Fitting a nanobody to a helical site on a Corallococcus DUF2379 protein

The site on this DUF2379 domain-containing protein from Corallococcus poses a problem of mixed chemistry. Its helices present charged side chains beside leucines, tyrosines and histidines, so a binder has to cover nonpolar surface without burying polar groups that lack a partner.

Target sequence: MVEDLEGDWHQLRTLDTRVQQGGTMALDEPLRALLRRAGPSLAMTDSEVEAGLRTPEAAMALLHEMRQRVTEGSRRLGDALHRMYRLRDQGDLDGARQQLRDVLAVEVVPYYRELAEGQLADLD

Starting nanobody: DVQLVESGGGSVQAGGSLRLSCAASGKTVIFDAMGWFRQAPGKEREGVAAGFADGSRTYYADSVKGRFTVSLDNAENTVYLQMNSLKPEDTALYYCAATKAHLVGLYLPDLFKYWGQGTQVTVSS

Predicted complex (target, then binder):
Amino acid sequence: MVEDLEGDWHQLRTLDTRVQQGGTMALDEPLRALLRRAGPSLAMTDSEVEAGLRTPEAAMALLHEMRQRVTEGSRRLGDALHRMYRLRDQGDLDGARQQLRDVLAVEVVPYYRELAEGQLADLD
Amino acid sequence: DVQLVESGGGSVQAGGSLRLSCAASGKTVIFDAMGWFRQAPGKEREGVAAGFADGSRTYYADSVKGRFTVSLDNAENTVYLQMNSLKPEDTALYYCAATKAHLVGLYLPDLFKYWGQGTQVTVSS
């Protein structure tokens, strides 16, 4: 459930896009449940999530931050994987490893970290 | 079940152009990333071009960069591949692929859970 990218993370993106385009968002129980479920998967503490649930404005900010962690993590890892495979195919294994280490130096999201760690291990 | 349907393949002389398109057969599934893979006779399947459905990031294989352009139409849930300056080396069966996961990579086909049947592209000298 925590790593369900097809469900909770998709809903975060859909809702945030609607809000950023001027749509409205009710801070109802389904939204609260979504943000609580998604928080751990995005390296947010229960305290951070609950602070975001205090007002509709705070929830919109939390939703956007969560969406940004999904989007930025995916872009960061996707770019790094592209560079890593090219460097590996050229025989530059040290350069390939560095691409993944650079991700791990800044990435907090467990899913993206685990993927980066797995790919780094496969290079050895 | 959702199926991806490619169209636009065919035969063309070197230097020519083709435009591939791929659409989902149902409308209830929204993909976060889509792209194109190809397999030439006797070779491994390779990633060609892929990107996020919102157009925020795209990736191209070095062998096609500058000649091919991937584009996505969010309103139609469709991905296109514009192929210009085609070479005989581009001859292959081209597959459309998609995922609901928010991650894309040309070198990790296992990330893509939805695949089309392929459309043949043949480039003659």

All structures here are computed, and all effects on binding are predictions that no experiment has tested. Residues are numbered sequentially along each chain, not by an antibody scheme. Each variant is made from the incumbent, the best design so far, and every substitution is in the binder.

1. Arg57Lys, His102Gln, Tyr107Val and Leu108Phe together score far below the starting design. In the incumbent, Arg57 forms a salt bridge with target Asp79, while His102, Tyr107 and Leu108 in CDR3 rest against target Arg13, Val70, Leu81, His82 and Tyr85. The variant has no reliable placement, so its new contacts are unknown.

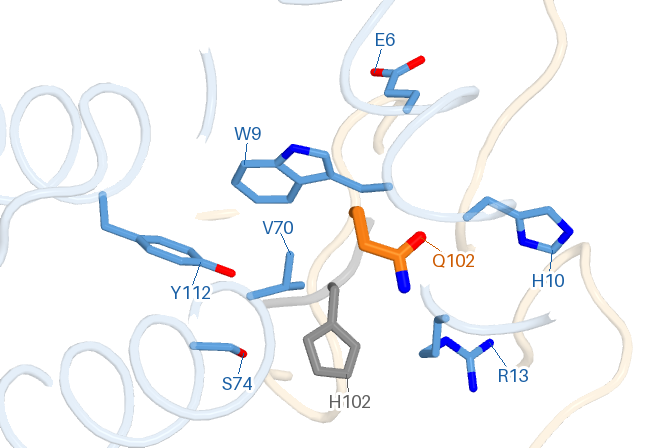
His102Gln near target Arg13, Val70 and Tyr112, with the old side chain gray, the new one orange and target residues blue. In every panel, a dashed line is a polar contact in that particular model; some don't hold up in repeat predictions, and the text doesn't count them.

2. With Phe52Ser, Tyr59Ser, Leu106Ser and Leu108Ile, the modelled interaction gets much weaker. The incumbent's Phe52 lies against target Ser74, and its Tyr59 covers target Gly78 and His82 while hydrogen bonding to Asp79. Serine keeps a hydroxyl but lacks tyrosine's reach, which may help explain why no dependable complex emerges.

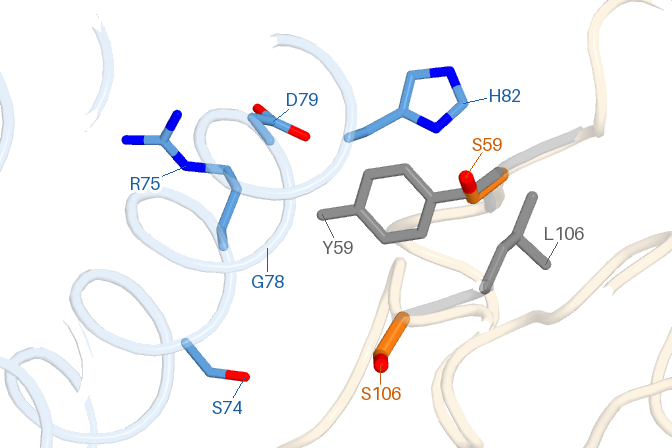
Tyr59Ser and Leu106Ser, overlaid on the incumbent's pose, near target Asp79 and His82.

3. Asp54Gly with Lys100Pro comes out far behind in the prediction. The pair removes the side chains that form salt bridges with target Arg13 and Glu6, respectively. Glycine also loosens a backbone and proline restricts it, so altered loop shapes may contribute.

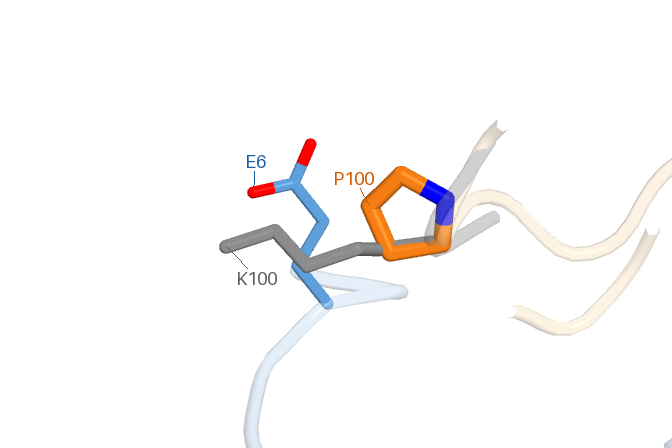
Lys100Pro, overlaid on the incumbent's pose, beside target Glu6.

4. The variant with Val104Tyr and Leu106Asn is expected to be a much weaker binder. Binder Val104 only grazes target Ser74 and Gly78, as Leu106 does target His82, so lost contacts explain little. There may be too little room for a tyrosine ring.

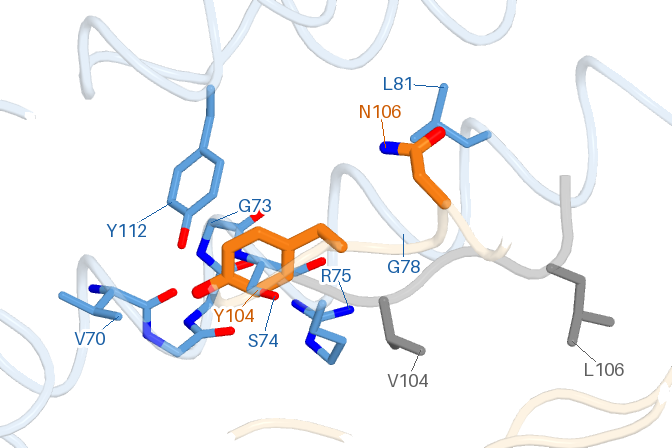
Val104Tyr and Leu106Asn, overlaid on the incumbent's pose, near target Ser74 and Gly78.

5. His102Tyr, Leu106Ala and Tyr107Ile score far below the incumbent. Binder Tyr107 normally lies against target His82 and Tyr85, and branched isoleucine may be a poor substitute for a flat ring there. Without a trustworthy pose, the three effects cannot be separated.

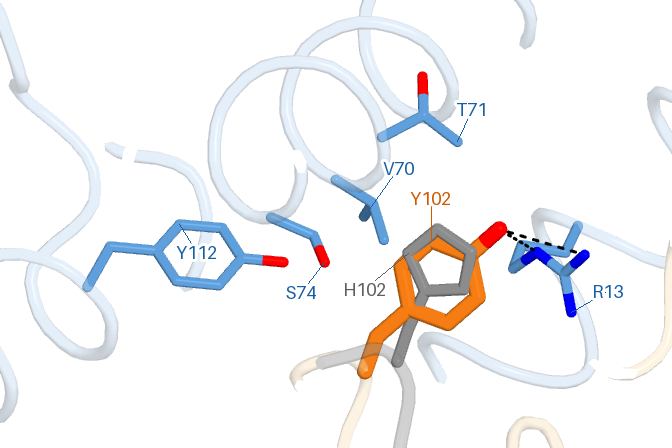
His102Tyr among target Arg13, Val70, Ser74 and Tyr112.

6. Tyr59His with Lys100Arg makes the modelled interaction weaker. Histidine is probably too short to reproduce the hydrogen bonds from binder Tyr59 to both the side chain and backbone of target Asp79. Arginine keeps the charge that pairs with target Glu6, but the structure is too uncertain to confirm that bridge.

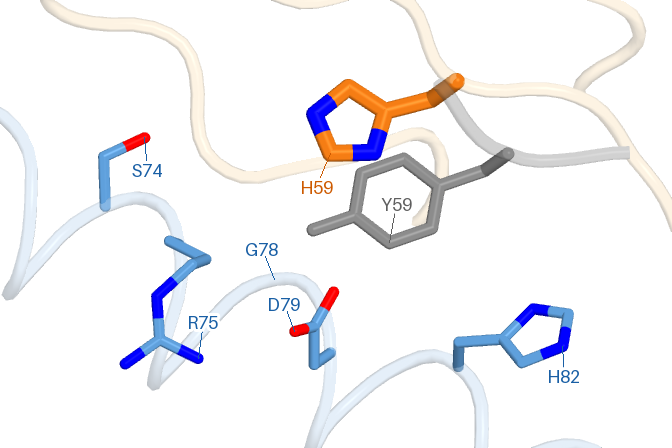
Tyr59His near target Gly78, Asp79 and His82.

7. Ile30Ala, Asp54Glu, Tyr107Glu and Leu108Tyr fall far behind in the prediction. Alanine offers less surface where binder Ile30 meets target His10, and glutamate puts a charge where Tyr107 meets the target's rings. Either could be costly, as could lengthening the acid paired with target Arg13 or crowding target Leu81.

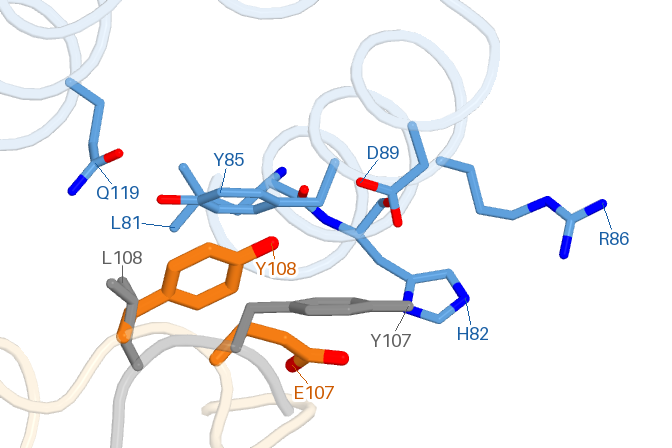
Leu108Tyr and Tyr107Glu near target Leu81, His82 and Tyr85.

8. Lys100Ser with His102Arg scores below the incumbent. Serine cannot keep the salt bridge to target Glu6, and arginine brings a positive charge to a position that touches target Arg13. Repulsion is plausible, although the variant's placement is unresolved.

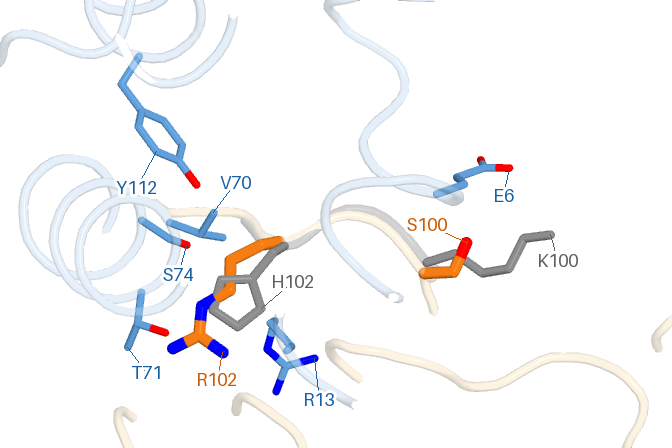
His102Arg and Lys100Ser, overlaid on the incumbent's pose, near target Glu6 and Arg13.

9. Asp32Gly and Leu108Val are expected to give a much weaker binder. The incumbent's Asp32, in CDR1, hydrogen bonds to target His10 and pairs with Arg13, and glycine has no side chain for either job. The shorter valine may also fail to reach target Leu81.

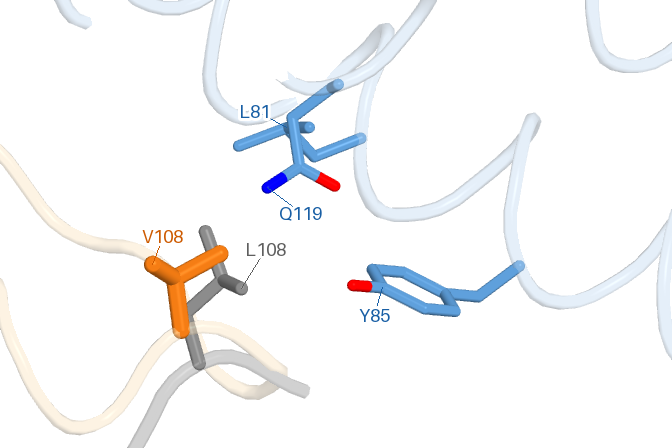
Leu108Val near target Leu81, Tyr85 and Gln119.

10. Arg57His with Tyr107Val greatly weakens the modelled interaction, leaving the starting design as the incumbent. Histidine, short and mostly neutral, is unlikely to maintain the salt bridge to target Asp79. Valine probably covers less of target His82 and Tyr85 than tyrosine does.

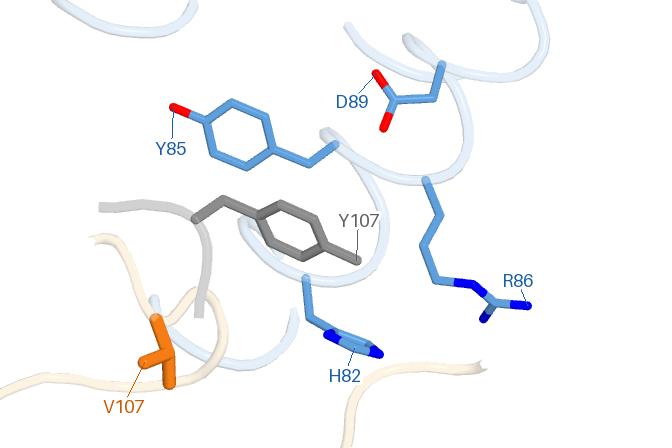
Tyr107Val, overlaid on the incumbent's pose, near target His82 and Tyr85.

11. Phe52Leu, Lys100Thr, His102Tyr and Leu106Ile come out ahead in the prediction, and all are carried forward. Binder Tyr102 keeps histidine's contact with target Val70 and its backbone hydrogen bonds to Ser74 and Tyr112. It trades packing against target Arg13 for Trp9 and adds a hydrogen bond to the His10 backbone, while binder Leu108 gains contact with target Gln119. These gains may outweigh the bridge to target Glu6 that Thr100 gives up. Binder Leu52 and Ile106 only brush the surface. Since variant 5 also contains His102Tyr, its loss probably reflects the accompanying substitutions.

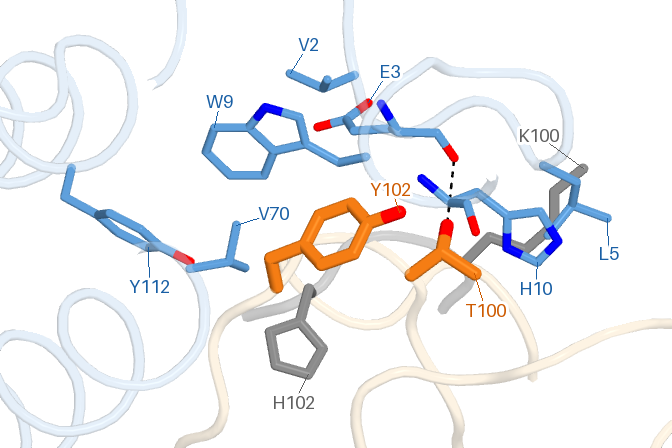
His102Tyr and Lys100Thr near target Trp9, His10 and Val70.

12. Ala101Lys with Tyr102Ser scores above the incumbent and replaces it. Where binder Ala101 makes a backbone hydrogen bond to target Tyr111, Lys101 packs against that residue and bonds through its backbone to target Arg13. Binder Ser102 gives up the ring's contacts but touches and hydrogen bonds to target Tyr112. Elsewhere, binder Arg57 and Val104 gain packing against target Ser74 and Leu81, respectively. Lysine's long hydrocarbon stem suits an aromatic neighbour and may offset the lost ring, though neither substitution is tested alone.

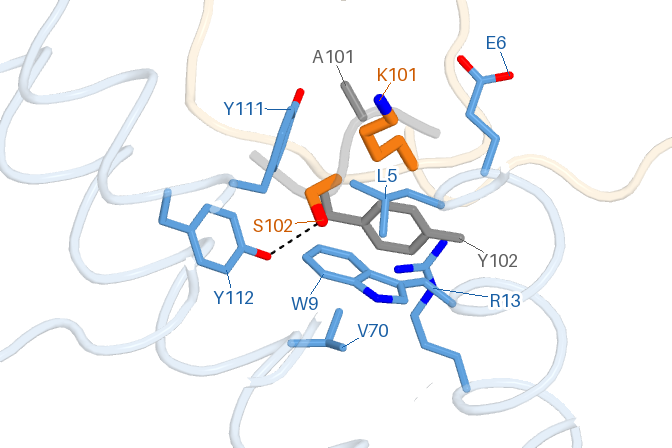
Tyr102Ser and Ala101Lys near target Arg13, Tyr111 and Tyr112.

13. With Ile30Val, Tyr59Glu, Val104Ile and Tyr107His, the nanobody is expected to be a much weaker binder. Glutamate puts an acid where tyrosine hydrogen bonds to target Asp79, inviting repulsion. The other substitutions may disturb packing against target His10, Leu77, Leu81, His82 and Tyr85.

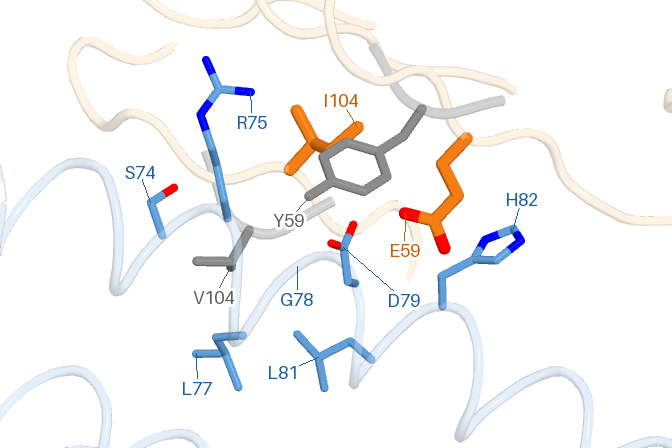
Tyr59Glu and Val104Ile near target Leu77, Asp79 and Leu81.

14. Arg57Tyr and Tyr107Asp score far below the incumbent. At this stage binder Arg57 hydrogen bonds to target Ser74 and lies along Arg75, an arrangement that a rigid ring may not match. Aspartate, small and costly to strip of water, seems ill suited to packing against target His82 and Tyr85.

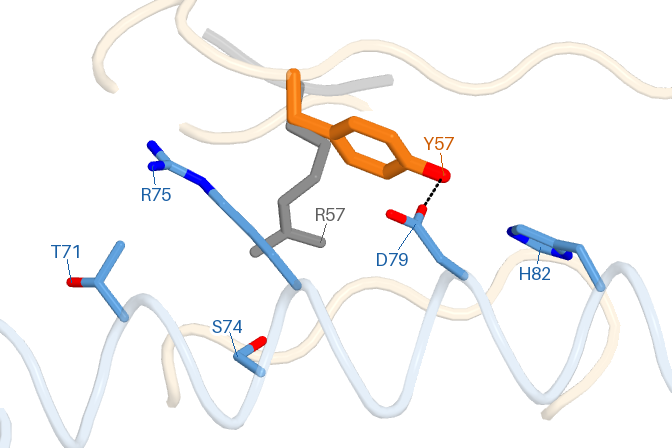
Arg57Tyr near target Ser74, Arg75 and Asp79.

15. Asp32Gly, Ser102Gly, Leu103Phe and Leu111Phe come out far behind in the prediction. As in variant 9, an acid paired with target Arg13 disappears, here along with the serine side chain beside target Tyr112. Binder Leu103 bonds through its backbone to target Ser74, and binder Leu111 touches target Leu115, so larger rings might disrupt either contact. No reliable pose shows which matters most.

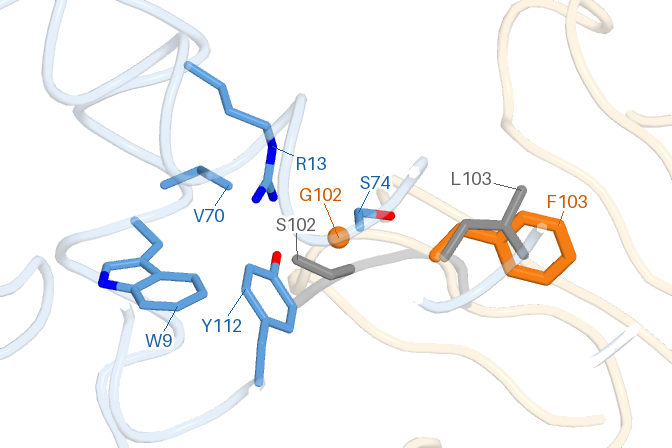
Ser102Gly and Leu103Phe near target Ser74 and Tyr112.

16. Ser102Tyr, Gly105Ser and Asp110Gly make the modelled interaction stronger, and this variant becomes the incumbent. Whereas binder Ser102 contacts only target Tyr112, Tyr102 spreads across target Arg13, Val70, Thr71 and Ser74, with backbone hydrogen bonds to Ser74 and Tyr112. Binder Ser105 just skims target Leu81, and position 110 makes no lasting contact before or after. The pose shifts, restoring bonds from binder Asp32, Asp54 and Arg57 to target His10, Arg13 and Asp79, respectively. In exchange, Arg57 leaves target Ser74 and Asp32 loses its packing against target Arg13. Because variant 12 improves while removing this same tyrosine, its value probably depends on the surrounding loop.

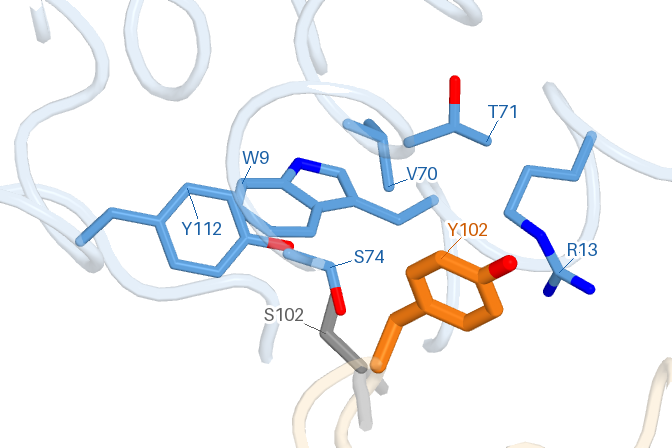
Ser102Tyr among target Arg13, Val70, Thr71, Ser74 and Tyr112.

Variant 16 is the best overall and scores far above the starting design. It carries Phe52Leu, Lys100Thr, Ala101Lys, His102Tyr, Gly105Ser, Leu106Ile and Asp110Gly, and its interface is predicted with confidence.

Final sequence: DVQLVESGGGSVQAGGSLRLSCAASGKTVIFDAMGWFRQAPGKEREGVAAGLADGSRTYYADSVKGRFTVSLDNAENTVYLQMNSLKPEDTALYYCAATTKYLVSIYLPGLFKYWGQGTQVTVSS

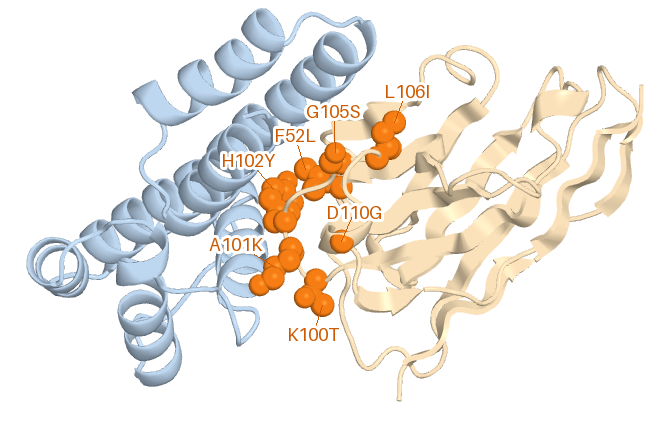
The final complex, with the target pale blue, the binder pale orange and side chains that differ from the start as orange spheres.

Against this target, the predictions favor matched charges combined with aromatic and aliphatic packing. On the polar side, they favor aspartates at binder positions 32 and 54 for target Arg13, and binder Arg57 and Tyr59 for target Asp79. Framework Asp62 also pairs with target Arg86, though it is never varied. In CDR3, they favor Lys101 against target Tyr111, Leu103 against target Leu77 and Tyr112, Tyr107 against target His82 and Tyr85, and Leu108 against target Leu81, Tyr85 and Gln119. Binder position 102 takes tyrosine or serine depending on its neighbours, in both cases hydrogen bonding to target Tyr112, while the salt bridge to target Glu6 appears dispensable.

Every variant combines substitutions, so preferences at single positions remain inferences. Within that limit, the predictions argue against replacing binder Tyr59, Tyr107 or Leu108, removing the acids that face target Arg13, or placing a like charge beside target Arg13 or Asp79.